Researcher: An arginine stands out from a strand of the target, offering a binder both a positive charge and a long side chain to lean on. The protein is the histone acetyltransferase Rv0428c-like SH3 domain-containing protein from Actinomycetes, and the binder is a 73-residue minibinder.

Target sequence: MDKPQLPWMAWQPGERVVVRFRDDDGRPTDALGTLLEVAPDHVTVQTKRGDVVVHARTMITGKKVPPPPTFR

Starting binder: MKNFEELDDDEQLRVWSKFTDKVEKKFDERLKKTGKSRAEVLAEVVKIVEKEIEAEDGVVINFNPFWFFFLLN

Computed backbone of the complex, before any changes:
Amino acid sequence: MDKPQLPWMAWQPGERVVVRFRDDDGRPTDALGTLLEVAPDHVTVQTKRGDVVVHARTMITGKKVPPPPTFR
Amino acid sequence: MKNFEELDDDEQLRVWSKFTDKVEKKFDERLKKTGKSRAEVLAEVVKIVEKEIEAEDGVVINFNPFWFFFLLN
């Protein structure tokens, strides 16, 4: 395969991420939340508005976003 | 000056959306105007936009250009 690695496969369930992807209308949109599933063809992100399935072909970019530091 | 990871959820979404919109627009413009590789253009654009976000919003983003996987396509 000539294509780059599947960068989302480095993510694990339970990690917090933000993902930019194209919705059904072709518009870019973002999902911020906790990963529920990580697979070669999709990820599932639990957001404040509900669970979002992001298909790999619609994914534009993403980033790990650890939760804010706790006060200690 | 704050790191991106220190922002609350609403601010992270706002800054993330602004950052990614700017990168995509500037990447398209630069790619058409130069003969540089997609990887070179993307790295330059990410740096430029990170500086803009720092100036405009006081936020530091340390973004790895590799994560714009589909732009490197």

Modeller: That is the target's Arg20. The binder's first helix lies across it and the neighbouring strand residues, while a later binder loop reaches the target's Pro7, Trp8 and Trp11. All the structures and outcomes here are computed, so they are plausible but untested by experiment.

Researcher: The starting binder is the running best. Is binding up, down or flat after Trp16 to Met, in its first helix?

Modeller: Down, by prediction. Trp16 rests against the target's Val18, Thr61, Gly62 and Lys63 and hydrogen-bonds to its Asp30. Met reaches only Val18, and the binder's Asp9 also loses its salt bridge to the target's Lys48. A slim, flexible chain probably cannot replace the broad indole ring.

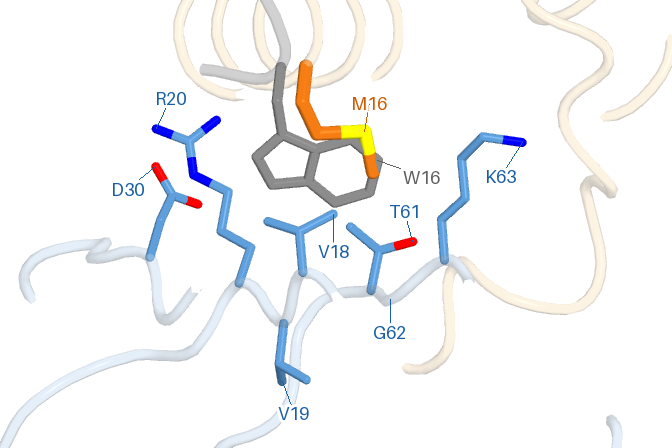
Binder Trp16 to Met beside target Val18, Asp30, Thr61 and Lys63, with the old side chain gray, the new one orange and target residues blue. In every panel, a dashed line is a polar contact in that particular model; only those that persist from model to model count as bonds in the text.

Researcher: Are Thr20 to Phe and Asp21 to Gln, together, harmful or helpful to the complex?

Modeller: Very harmful, in the model, which finds no reliable placement for this candidate. Both original helix residues hold the target's Arg20, Thr20 by a hydrogen bond and Asp21 by a salt bridge. Losing the hydroxyl and the charge may release it, though I cannot separate their effects.

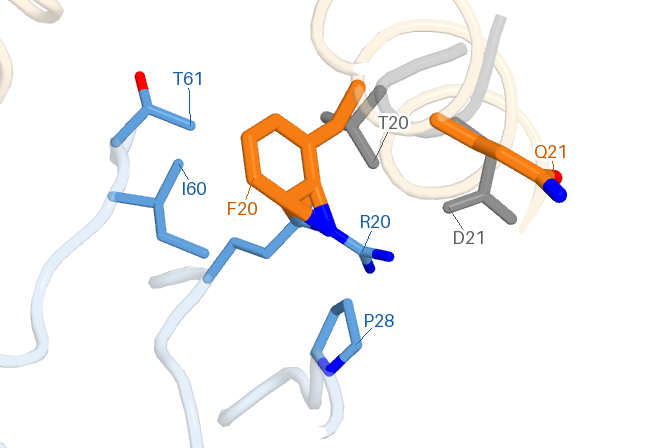
Binder Thr20 to Phe and Asp21 to Gln near target Arg20, Ile60 and Thr61.

Researcher: Tell me what Glu5 to Asp, in the loop before that helix, does to affinity.

Modeller: It leaves predicted affinity about unchanged. The shorter acid still pairs with the target's Lys63 and touches its Pro66, so the running best stays.

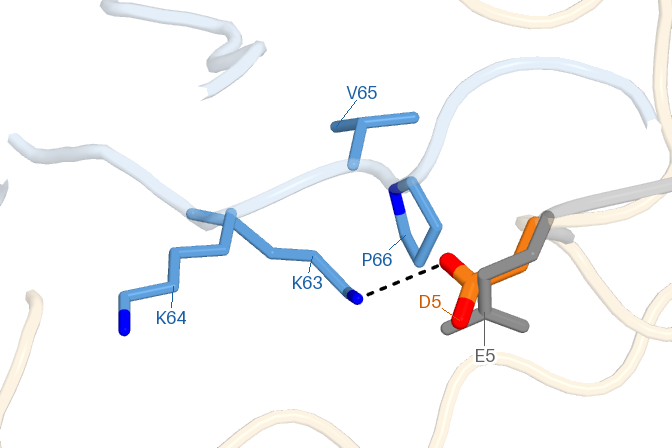
Binder Glu5 to Asp beside target Lys63 and Pro66.

Researcher: Would you expect Gln12 to Trp to help the binder engage the target?

Modeller: No, I expect it to hinder engagement severely. Gln12 hydrogen-bonds from the helix to the target's Arg16, whereas the Trp candidate has no dependable bound arrangement. The large, rigid ring may simply not fit.

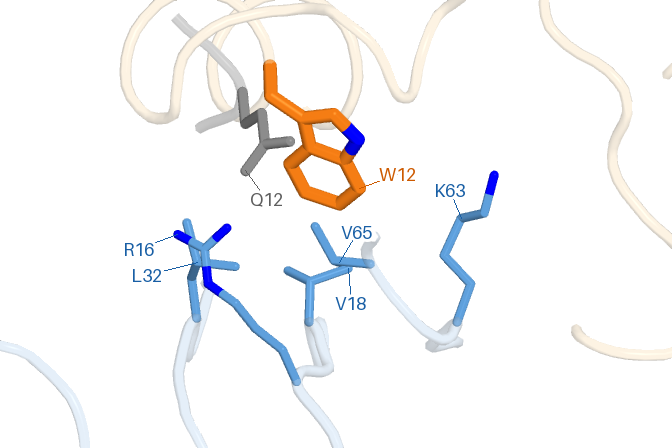
Binder Gln12 to Trp among target Arg16, Val18, Leu32 and Val65.

Researcher: I need a binder at least as good as the running best. Does Thr20 to Tyr clear that bar?

Modeller: No, it is predicted to fall short. Tyr still leans on the target's Arg20 and reaches its Ile60 and Thr61, but the hydrogen bond to Arg20 disappears. That suggests a small polar side chain serves better here than extra surface.

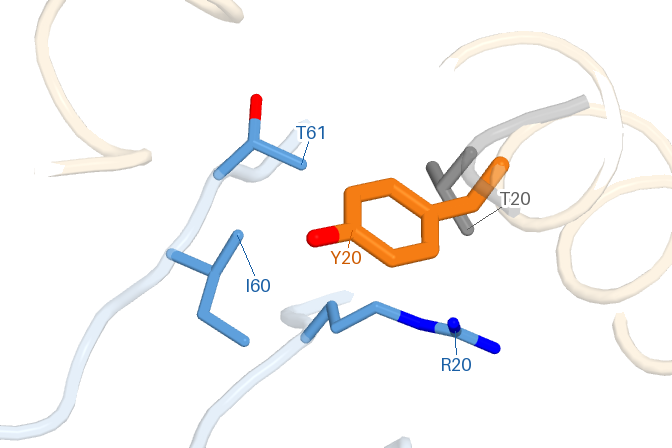
Binder Thr20 to Tyr beside target Arg20, Ile60 and Thr61.

Researcher: Do Trp16 to Arg and Thr20 to Glu give better affinity than the running best has?

Modeller: No, far poorer predicted affinity, with no trustworthy docked position. The indole's packing and Thr20's hydrogen bond are given up together. An acid near the target's Arg20 sounds attractive, but it does not rescue this pair.

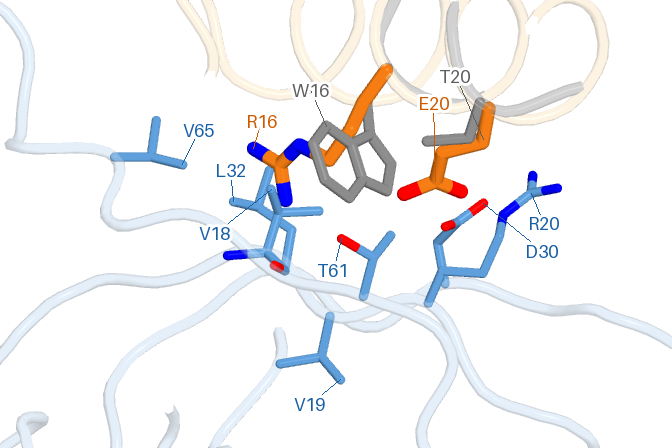
Binder Trp16 to Arg and Thr20 to Glu, overlaid on the earlier design's pose, near target Val18, Arg20 and Asp30.

Researcher: Up, down or flat after Asp9 to Ala?

Modeller: Flat, as computed. Asp9, early in the helix, forms salt bridges with the target's Arg16 and Lys48, while Ala only grazes its Arg16 and Leu32. Those bridges may gain little over contact with water. Asp9 stays in the running best.

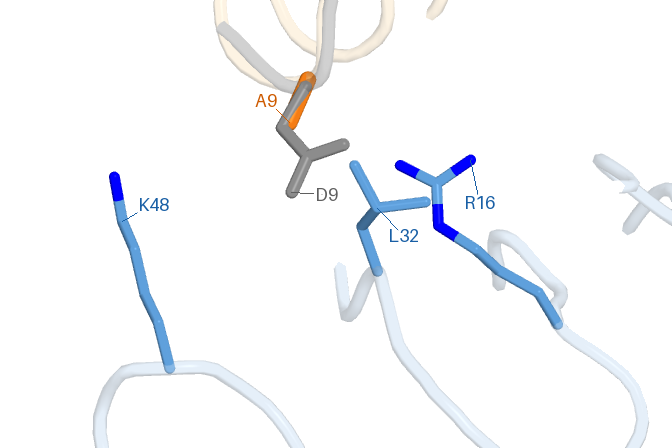
Binder Asp9 to Ala near target Arg16, Leu32 and Lys48.

Researcher: Is Asn3 to Arg, in the binder's opening loop, harmful or helpful?

Modeller: Helpful, the model predicts, and it becomes the running best. Neither side chain keeps contact with the target. Elsewhere, the binder's Ile61 gains packing on target Lys63 and its Leu71 on target Met59, while its Trp67 loses a backbone hydrogen bond to target Thr61. These shifts do not clearly explain the gain.

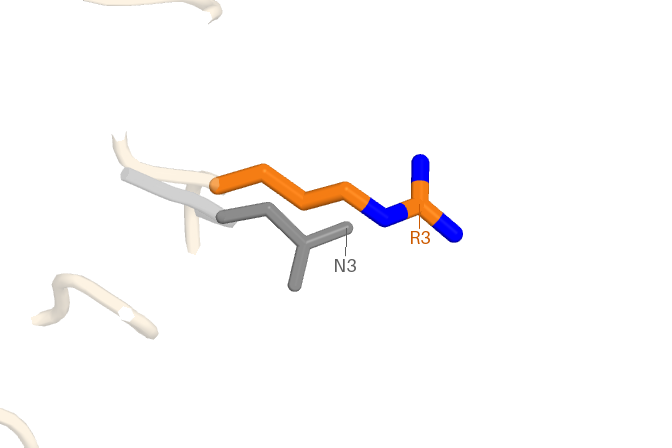
Binder Asn3 to Arg, with no target residue near enough to draw.

Researcher: Tell me what Ile61 to Gln with Phe70 to Tyr, both in the later loop, does to affinity.

Modeller: It lowers predicted affinity. Ile61 packs against the target's Lys63 and holds it through a backbone hydrogen bond, but Gln hardly reaches it. Tyr70 meets target Ile60, where Phe met Gln5 and Pro7. The binder also shifts, and its Glu24 loses a salt bridge to target Arg20. Either substitution could be responsible.

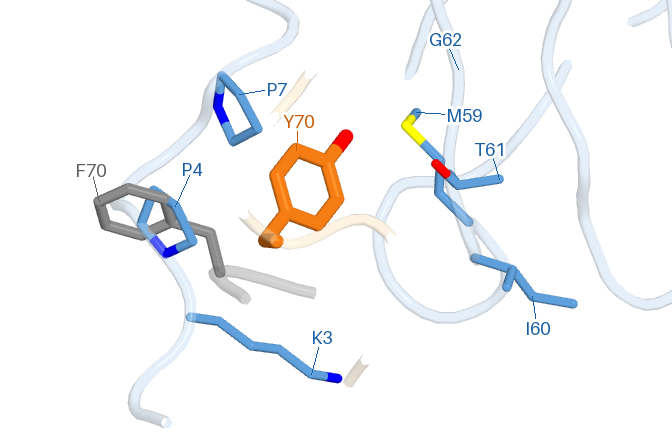
Binder Phe70 to Tyr near target Pro7, Met59 and Ile60.

Researcher: Would you expect Phe68 to Tyr, in the same loop, to help engagement?

Modeller: Yes, it is predicted to help, and it joins the running best. Phe touches the target's Thr61, and Tyr extends to its Ile60 as well. The binder's Trp67 also regains its backbone hydrogen bond to Thr61. The hydroxyl has no evident hydrogen-bond partner, so I infer that the longer side chain seats the loop better.

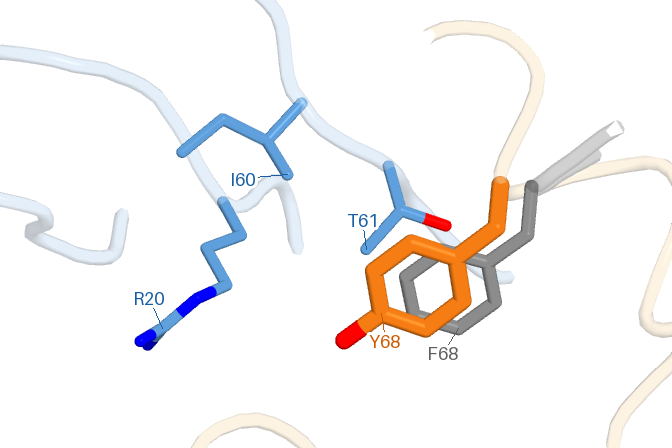
Binder Phe68 to Tyr beside target Arg20, Ile60 and Thr61.

Researcher: Does a candidate with Trp16 to Tyr and Asn73 to Asp at least match the running best?

Modeller: No, it falls far short in the prediction. Tyr16 keeps the target's Val18, Arg20 and Asp30, but it loses the packing on Thr61, Gly62 and Lys63 and hydrogen-bonds to the Thr61 backbone instead of Asp30. Residue 73, at the binder's tip, goes from brushing target Lys3 to no lasting contact. I suspect the smaller ring, although the pair leaves that open.

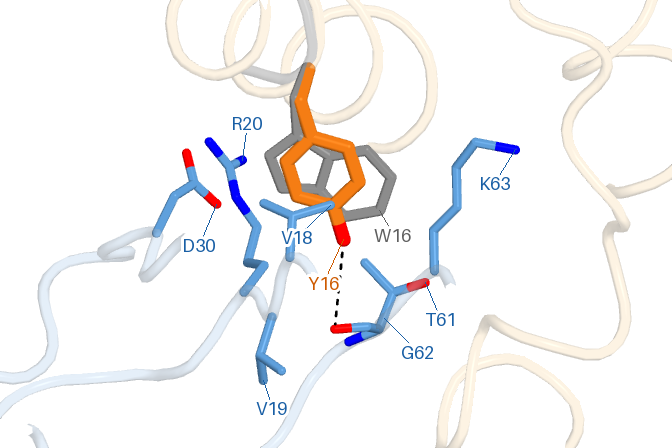
Binder Trp16 to Tyr among target Val18, Arg20, Asp30 and Thr61.

Researcher: Do Trp16 to Phe and Tyr68 to Phe give better affinity than the running best has?

Modeller: No, much poorer modelled affinity. Phe16 picks up the target's Val19 but leaves its Gly62 and Lys63, and has no NH to offer Asp30. Phe68 loses target Ile60, undoing the earlier gain. Both probably contribute.

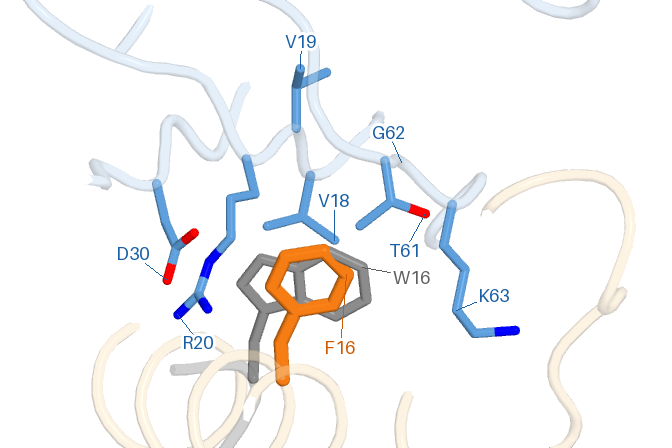
Binder Trp16 to Phe among target Val18, Val19, Arg20, Asp30 and Thr61.

Researcher: Up, down or flat after Gln12 to Leu plus Ser17 to Arg?

Modeller: Up, by prediction, and both enter the running best. Leu12 trades the hydrogen bond to the target's Arg16 for hydrophobic packing on its Val18, Leu32 and Val65, apparently fitting where Trp did not. Ser17 only skims target Arg20 and Asp30, whereas Arg reaches from the helix to form a salt bridge with Asp30. Either or both may supply the gain.

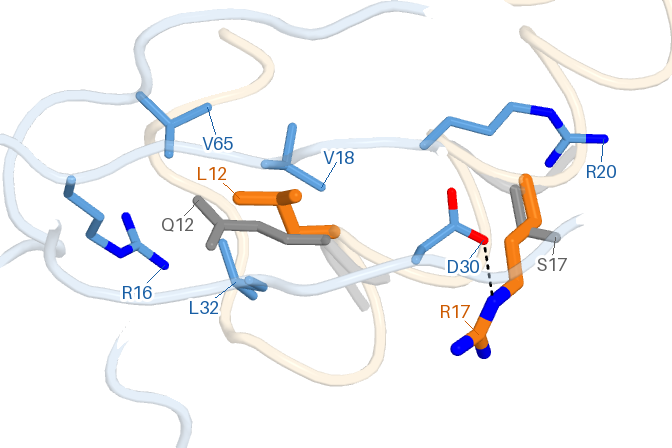
Binder Gln12 to Leu and Ser17 to Arg near target Val18, Asp30, Leu32 and Val65.

Researcher: Are Trp67 to Phe and Phe70 to Gln harmful or helpful together?

Modeller: Neither; the computed effect is roughly neutral, so neither is kept. Phe67 gives up the target's Trp8 and Gly62 but retains its Pro7, Trp11 and the backbone hydrogen bond to Thr61. Gln70 keeps target Ile60 and drops Met59. The loop seems to tolerate less aromatic bulk at these positions.

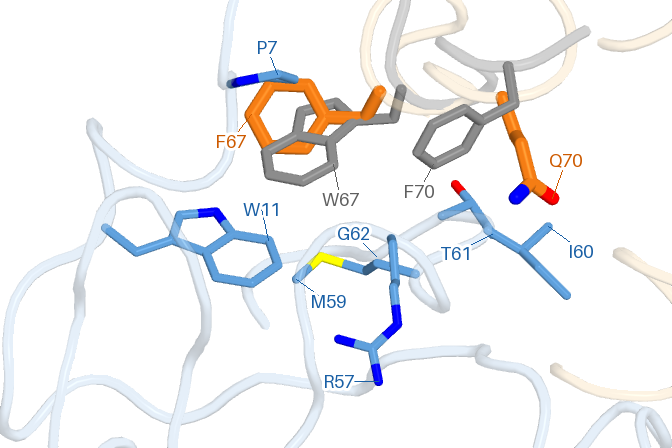
Binder Trp67 to Phe and Phe70 to Gln near target Pro7, Trp11, Met59 and Ile60.

Researcher: Tell me what Arg17 to Lys does to affinity.

Modeller: Predicted affinity hardly moves, and Arg stays. Lys touches the target's Asp30 without forming the salt bridge. That bridge therefore looks dispensable, which hints that Leu12 mattered more in their joint gain.

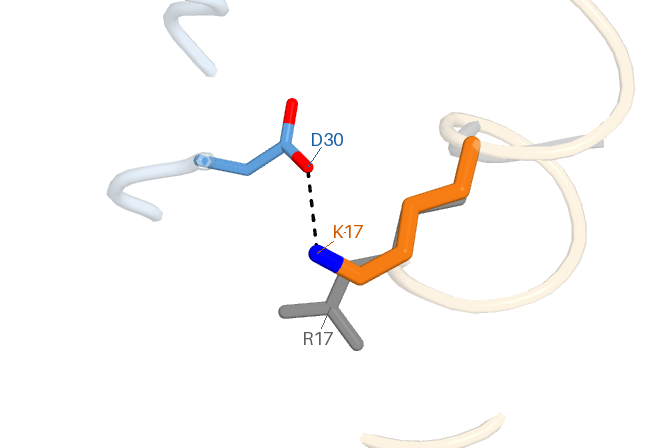
Binder Arg17 to Lys beside target Asp30.

Researcher: Would you expect Glu5 to Lys with Tyr68 to Leu to help engagement?

Modeller: No, I expect a large setback. Lys5 keeps the target's Pro66 but loses its Val65, and puts a positive charge near an already basic surface. Leu68 keeps target Thr61 but loses Ile60. The binder's Glu24 and Ile61 also lose their salt bridge to target Arg20 and packing on target Lys63, respectively. I cannot assign the loss to one substitution.

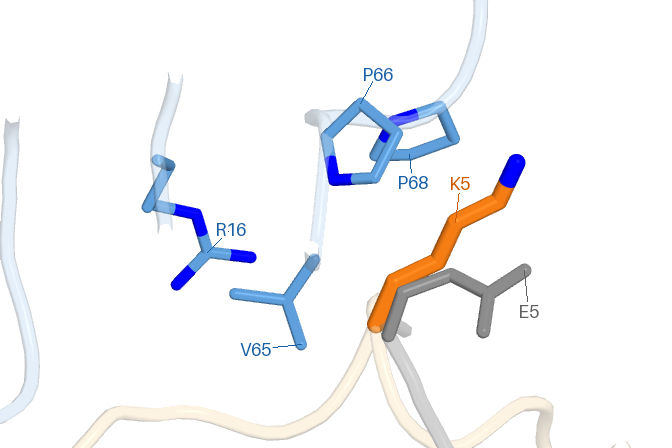
Binder Glu5 to Lys near target Arg16, Val65 and Pro66.

Researcher: Does the candidate with Trp67 to Met and Phe69 to Arg hold its own against the running best?

Modeller: Yes, it is predicted to surpass it, and both are kept. Met67 leaves the target's Trp8 but still lies against its Pro7, Trp11 and Gly62, with the backbone hydrogen bond to Thr61 intact. Residue 69 moves from target Pro4 to Gln5 and Trp8. Arginine often sits well against an aromatic ring, so it may cover what Met vacates, though neither substitution is assessed alone.

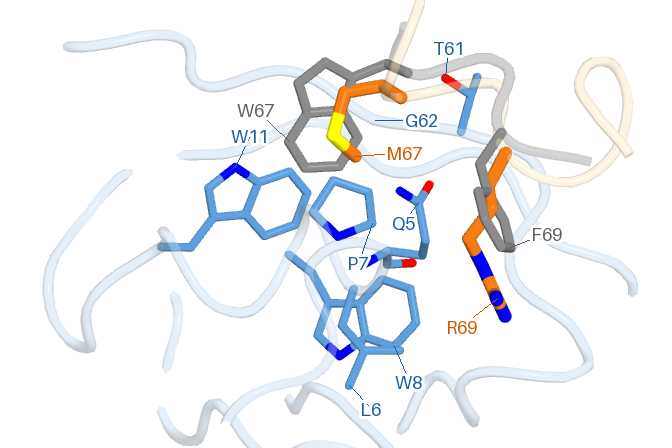
Binder Trp67 to Met and Phe69 to Arg near target Gln5, Pro7, Trp8 and Trp11.

Researcher: Which design comes out best overall?

Modeller: That last candidate, which carries Arg3, Leu12, Arg17, Met67, Tyr68 and Arg69. It is predicted to bind far better than the starting binder, with a confidently modelled interface.

Final binder: MKRFEELDDDELLRVWRKFTDKVEKKFDERLKKTGKSRAEVLAEVVKIVEKEIEAEDGVVINFNPFMYRFLLN

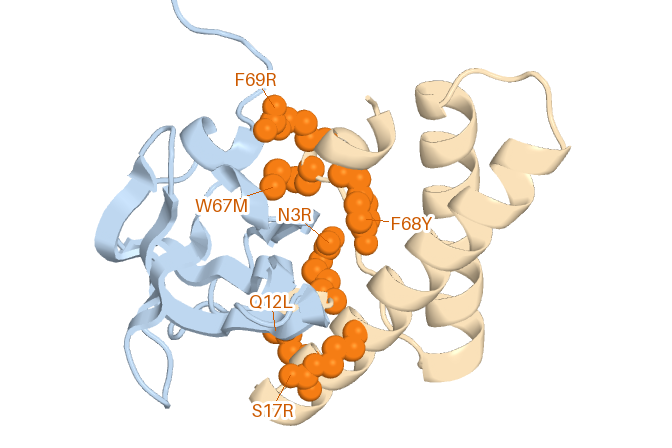
The whole final complex, with the target pale blue, the binder pale orange and side chains that differ from the start as orange spheres.

Researcher: What does this target want from a binder?

Modeller: The predictions favor a helix anchored by Trp16, spanning the target's Val18 and Thr61 to Lys63 while hydrogen-bonding to its Asp30. They favor a medium hydrophobic residue such as Leu12 against target Val18 and Leu32, and a small polar Thr20 with acidic Asp21 and Glu24 around target Arg20.

In the later loop, they favor Tyr68 on target Ile60 and Thr61, with Met67 and Arg69 together covering target Pro7, Trp8 and Trp11. Backbone hydrogen bonds fasten this loop to target Thr61 and Lys63. Arg3 is favored for unclear reasons, while the salt bridges from binder positions 9 and 17 seem optional.

The predictions argue against replacing Trp16 or Tyr68, and against large aromatics at binder positions 12 and 20. Lys at position 5 and Gln at position 61 also deserve caution, though each appears only alongside another substitution.